Biochemist: The target is a bacterial gamma-butyrobetaine hydroxylase-like N-terminal domain-containing protein: MSEPHVDPLRIEPTEDRERLQIEWKDGVVSEYVPRYLRLLCPCAGCVDEMSGVRTLIPESVDANIYPTAIHYIGQYALQFVWSDGHSTGLYTFEYLREIWDAEPGSL

The starting antibody Fv is: VH: EVQLVQSGAEVKKPGSSVKVSCKASGGSFLGGTFSWVRQAPGQGLEWMGGIPPILGTANYAQKFQGRVTITADESTSTAYMELSSLRSEDTAVYYCARLTIGSKGLQIWGQGTLVTVSS VL: NFMLTQPHSVSESPGKTVTISCTRSSGSIGSHAVYWYQQRPGSAPTTVIYRNSRRPSGVPDRFSGSIDSSSNSASLTISGLKTEDEADYYCQSRDSSTGARVFGGGTKLTVL

Every structure and outcome here is a computed prediction, not a measurement.

The first round is H:G31D, with H: and L: marking the sequentially numbered heavy and light chains, and target residues unprefixed. Is it worth pursuing for binding?

Structural biologist: Yes, it is predicted to bind far better. H:Gly31 in CDR-H1 has no lasting contact, whereas aspartate forms a salt bridge with Arg54 in a target loop. That charge pairing probably explains the gain, though H:Asn59 also comes to rest against Gly105. This variant becomes the parent.

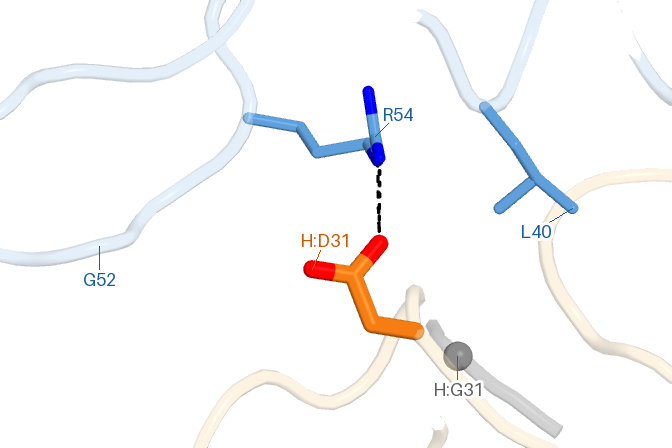
H:G31D near Leu40, Gly52 and Arg54, with the old side chain gray, the new one orange and target residues blue. Here and below, any dashes link polar atoms that lie close in one sampled model; the description keeps to bonds found in a majority of the models.

Biochemist: Could H:D31L with H:N59D cost the antibody some of its grip?

Structural biologist: Yes, the modelled grip loosens greatly. Leucine lies against Arg54 but cannot pair with its charge, and H:Leu30 loses touch with that arginine. In CDR-H2, H:Asp59 trades a hydrogen bond to the Pro104 backbone for one to Ser106. The missing salt bridge is a likely cause, but neither substitution is isolated.

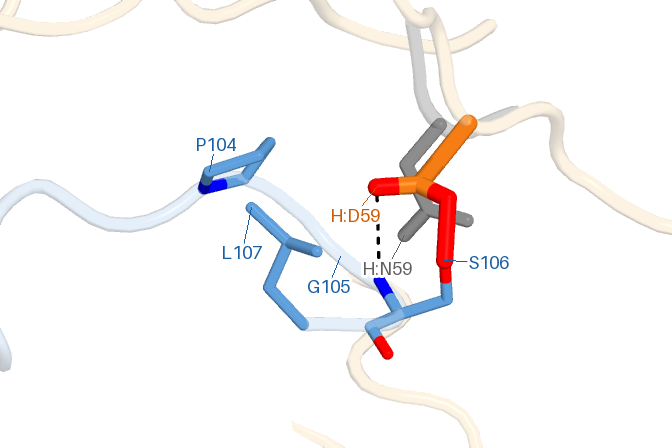
H:N59D beside Pro104, Gly105, Ser106 and Leu107.

Biochemist: What is the expected binding outcome of H:K104G with L:H32N?

Structural biologist: Probably improved binding. H:Lys104 in CDR-H3 only grazes Glu94 and Glu98 on a target helix, while the glycine hydrogen-bonds to Glu98 through its backbone. In CDR-L1, L:Asn32 gives up most of the histidine's contact with Trp100. Elsewhere, L:Ser96 meets Trp100, H:Ile101 reaches Ala102 and L:Arg54 pairs with Glu94, although H:Thr33 and H:Pro52 lose some packing. The credit cannot be divided, and both substitutions enter the parent.

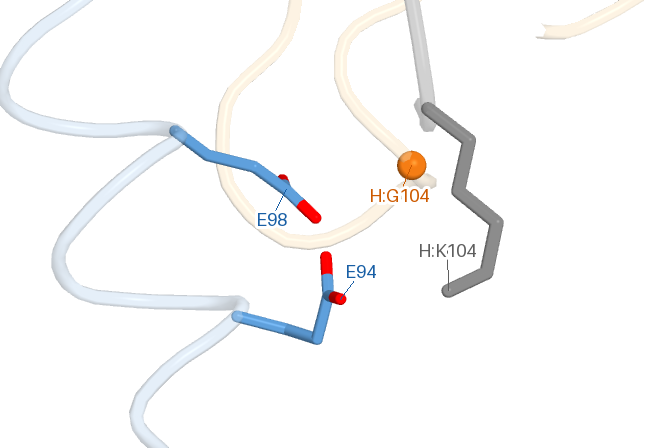
H:K104G beside Glu94 and Glu98.

Biochemist: Would a variant with H:G102I and L:G99S outcompete that parent?

Structural biologist: No, it is predicted to lose by a wide margin. H:Gly102 bonds to Glu98 through its backbone, while isoleucine merely brushes Gly52, and the bond from H:Gly104 to Glu98 goes too. L:Ser99 in CDR-L3 gains hydrogen bonds to the Gly105 and Ser106 backbones, without rescuing the pair. My inference is that a branched side chain disturbs the fit of CDR-H3 against the helix.

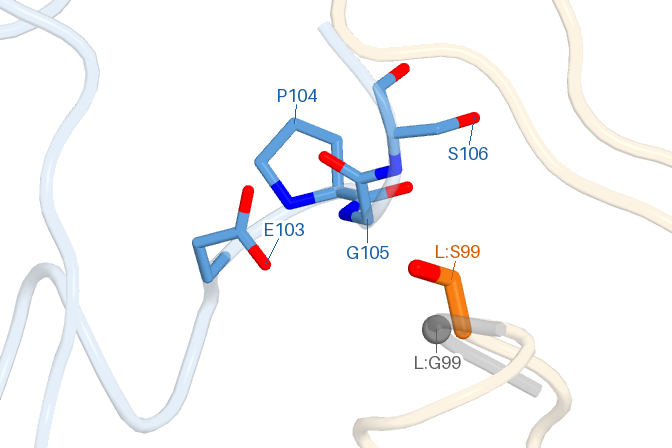
L:G99S near Glu103, Pro104, Gly105 and Ser106.

Biochemist: Does L:R94Y strengthen binding?

Structural biologist: No, predicted binding stays about the same. L:Arg94 in CDR-L3 bonds to the Trp100 backbone and forms a salt bridge with Glu103; tyrosine instead leans on Pro104. H:Thr33 and H:Asn59 lose hydrogen bonds, while L:Ala33 and L:Arg51 gain packing against Asp101. These changes may cancel, and the parent keeps arginine.

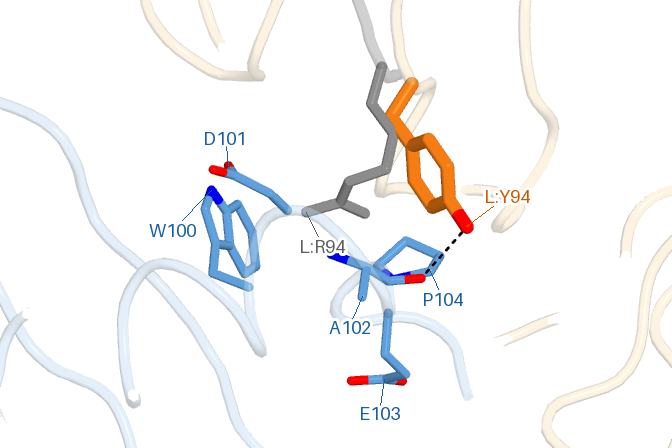
L:R94Y beside the stretch from Trp100 to Pro104.

Biochemist: If we make H:G104R, do we lose affinity?

Structural biologist: Yes, computed affinity falls. Arginine retains the backbone bond to Glu98, and H:Pro52 and H:Ile101 even add packing, so the contacts don't explain the decline. Glycine stays.

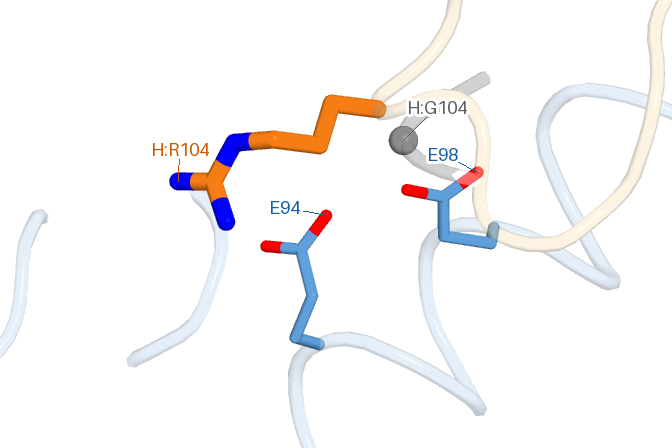
H:G104R near Glu94 and Glu98.

Biochemist: Is the L:R94W variant worth pursuing?

Structural biologist: Not for binding, which is predicted to be essentially unchanged. Like tyrosine, tryptophan exchanges the arginine's polar links to Trp100 and Glu103 for contact with Pro104. Aromatic rings often sit well against proline, which may offset the loss. The parent stands.

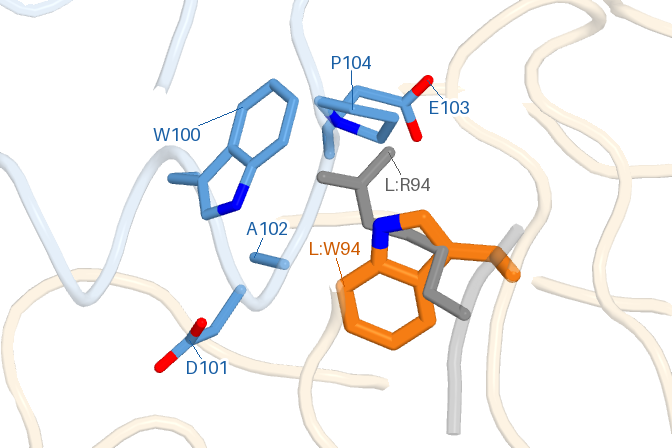
L:R94W with Trp100, Glu103 and Pro104.

Biochemist: Could H:T100E with H:G104K cost some grip?

Structural biologist: No, the modelled grip stays much as before. H:Glu100 in CDR-H3 only skims Glu98, as the threonine does, and H:Lys104 keeps the backbone bond to it. H:Thr33 and H:Ile54 gain packing, while the salt bridge from L:Arg54 to Glu94 disappears. Glycine is thus not essential for that backbone bond, but neither substitution is kept.

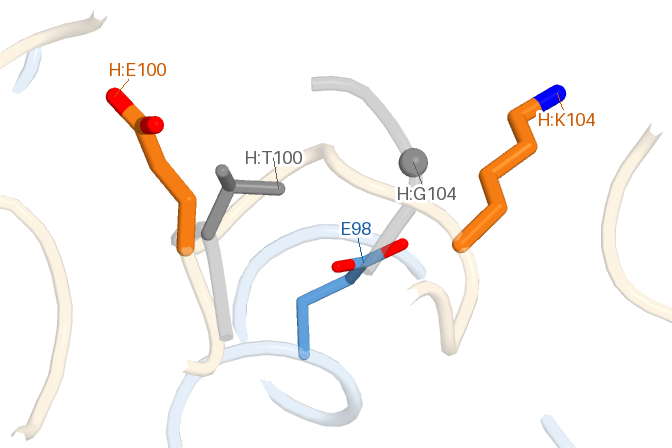
H:G104K and H:T100E around Glu98.

Biochemist: What binding outcome should we expect from H:L30R?

Structural biologist: Probably diminished binding. H:Leu30 in CDR-H1 rests against Arg54. Arginine preserves that contact and adds hydrogen bonds to the Arg54 and Leu56 backbones, so the contacts alone don't account for the result. Placing a positive charge beside Arg54 may cost more than those bonds return.

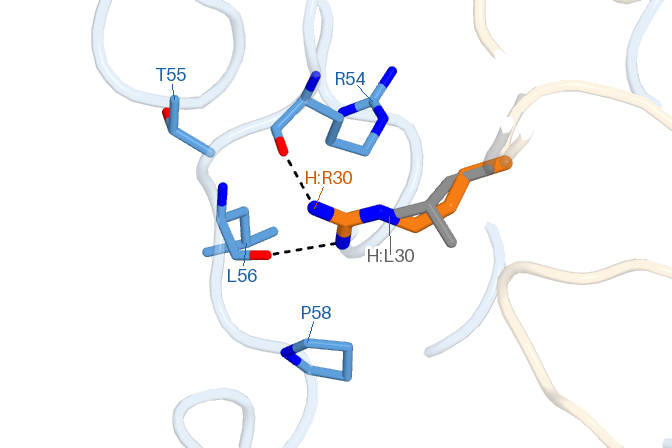
H:L30R near Arg54, Thr55, Leu56 and Pro58.

Biochemist: Would L:R51E with L:R101F outcompete the parent?

Structural biologist: No, the prediction is that it would lose. L:Arg51 in CDR-L2 forms salt bridges with Glu94 and Asp101, despite the nearby Arg97, and glutamate puts a negative charge beside both acids. In CDR-L3, L:Arg101 bonds to the Asp101 and Glu103 backbones, while phenylalanine finds no stable partner. L:Arg94 also loses its salt bridge. Either substitution could be responsible.

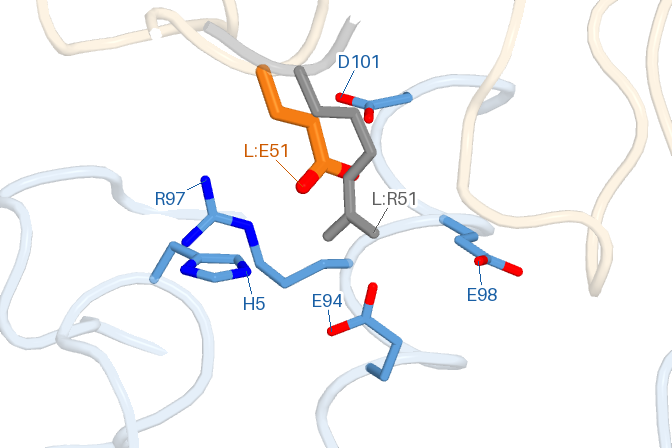
L:R51E among His5, Glu94, Arg97, Glu98 and Asp101.

Biochemist: Does L:S31R strengthen binding to the target?

Structural biologist: Yes, it strengthens predicted binding. L:Ser31 in CDR-L1 hardly reaches Val28 and Trp100. Arginine lies against Val29 in a target strand, and their backbones form a hydrogen bond. No new salt bridge appears, so the benefit plausibly comes from this fit along the strand. L:Ser96 leaves Trp100, while H:Thr33 and H:Asn59 gain packing. This round gives a new parent.

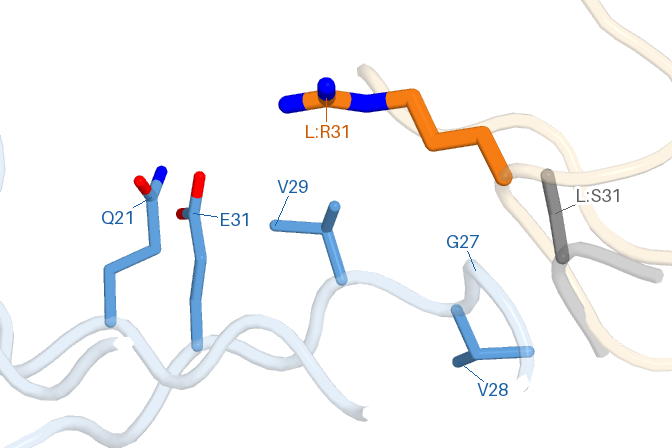
L:S31R beside Gly27, Val28, Val29 and Glu31.

Biochemist: If we make H:G102Y and H:G104N, do we lose affinity?

Structural biologist: Yes, expected affinity falls. H:Tyr102 settles against Tyr95 but forfeits the glycine's backbone bond to Glu98, whereas H:Asn104 retains its own. As in the round with H:G102I, replacing H:Gly102 removes that bond, though a second substitution clouds the blame each time.

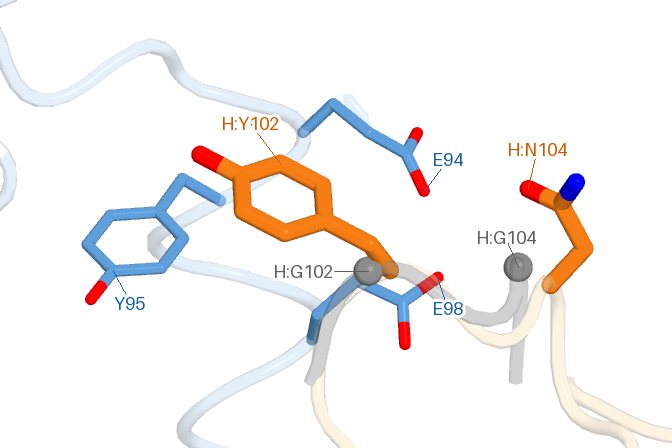
H:G102Y and H:G104N near Glu94, Tyr95 and Glu98.

Biochemist: Is H:L55I with L:R54Y worth pursuing?

Structural biologist: Not for binding; the prediction is about level. In CDR-H2, isoleucine covers Tyr36 and Leu107 just as leucine does. In CDR-L2, L:Arg54 pairs with Glu3 and touches His5 in this parent, while tyrosine contacts Pro4 instead. That salt bridge seems replaceable, but the parent is retained.

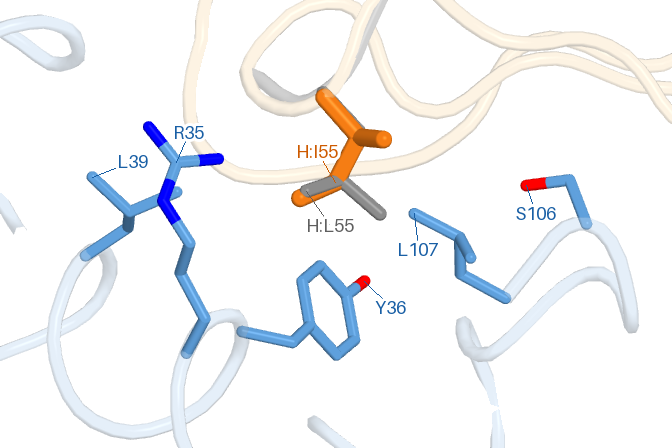
H:L55I near Tyr36, Leu39 and Leu107.

Biochemist: Could H:I54Q cost the antibody some grip?

Structural biologist: Yes, the computed grip loosens sharply. H:Ile54 in CDR-H2 nestles against Tyr36, Leu39 and Leu40, a hydrophobic helical patch. Glutamine loses Leu40, and L:Arg94 loses its bond to the Trp100 backbone. A polar amide probably pays heavily for shedding water against such a surface.

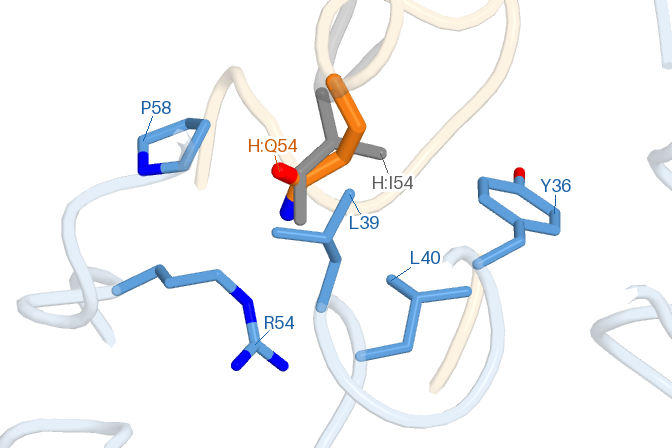
H:I54Q with Tyr36, Leu39 and Leu40.

Biochemist: What is the expected outcome of H:A58Q?

Structural biologist: Probably unchanged binding. Alanine and glutamine alike make only glancing contact with Ser106 from this CDR-H2 position. Neighbouring H:Thr57 gains a hydrogen bond to Ser106 without evident benefit, so alanine stays.

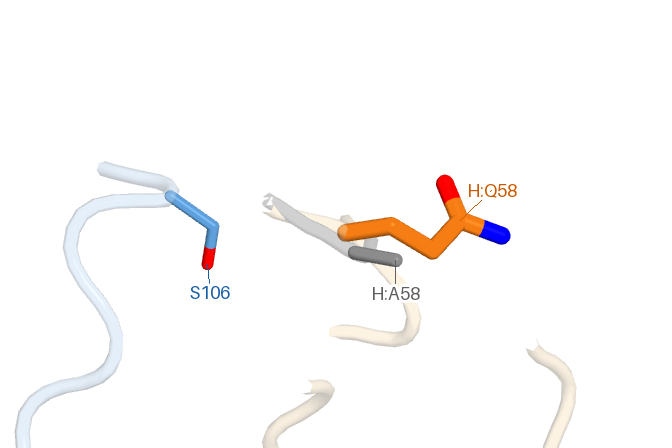
H:A58Q beside Ser106.

Biochemist: Which design ranks highest overall?

Structural biologist: The one carrying H:G31D, H:K104G, L:S31R and L:H32N. It is predicted to bind far better than the start, with a confidently modelled interface. Its sequence is: VH: EVQLVQSGAEVKKPGSSVKVSCKASGGSFLDGTFSWVRQAPGQGLEWMGGIPPILGTANYAQKFQGRVTITADESTSTAYMELSSLRSEDTAVYYCARLTIGSGGLQIWGQGTLVTVSS VL: NFMLTQPHSVSESPGKTVTISCTRSSGSIGRNAVYWYQQRPGSAPTTVIYRNSRRPSGVPDRFSGSIDSSSNSASLTISGLKTEDEADYYCQSRDSSTGARVFGGGTKLTVL

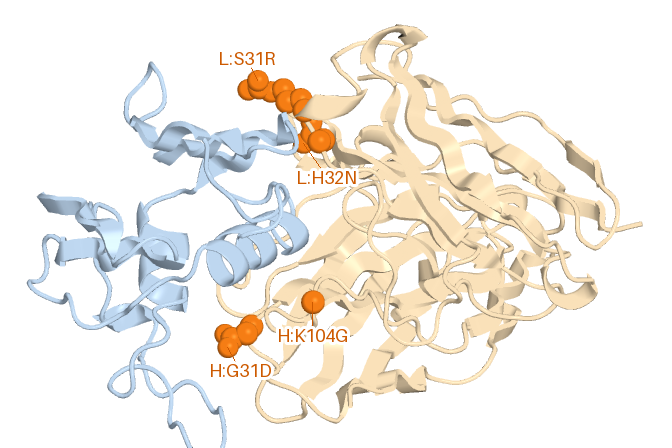
The final complex, with the target pale blue, the antibody pale orange and side chains that differ from the start as orange spheres.

Biochemist: What does this target want from a binder?

Structural biologist: The predictions favor hydrophobic side chains on its helical surface: H:Ile54 against Tyr36, Leu39 and Leu40, with H:Leu55 or isoleucine alongside, and H:Ile101 covering Leu40, Tyr95 and Ile99. Around these they favor complementary charges, with H:Asp31 facing Arg54 and probably L:Arg51 facing Glu94 and Asp101.

Backbone contacts appear to matter too. H:Gly102 and H:Gly104 hold Glu98, L:Arg31 lies along Val29, and L:Arg101 bonds to the Asp101 and Glu103 backbones. L:Arg94 can give way to tyrosine or tryptophan with little predicted change.

The predictions argue against a polar replacement for H:Ile54 and against arginine in place of H:Leu30 or H:Gly104. Less certainly, since those substitutions come in pairs, they disfavor bulk in place of H:Gly102, removing the charge of H:Asp31, and an acid facing Glu94 and Asp101.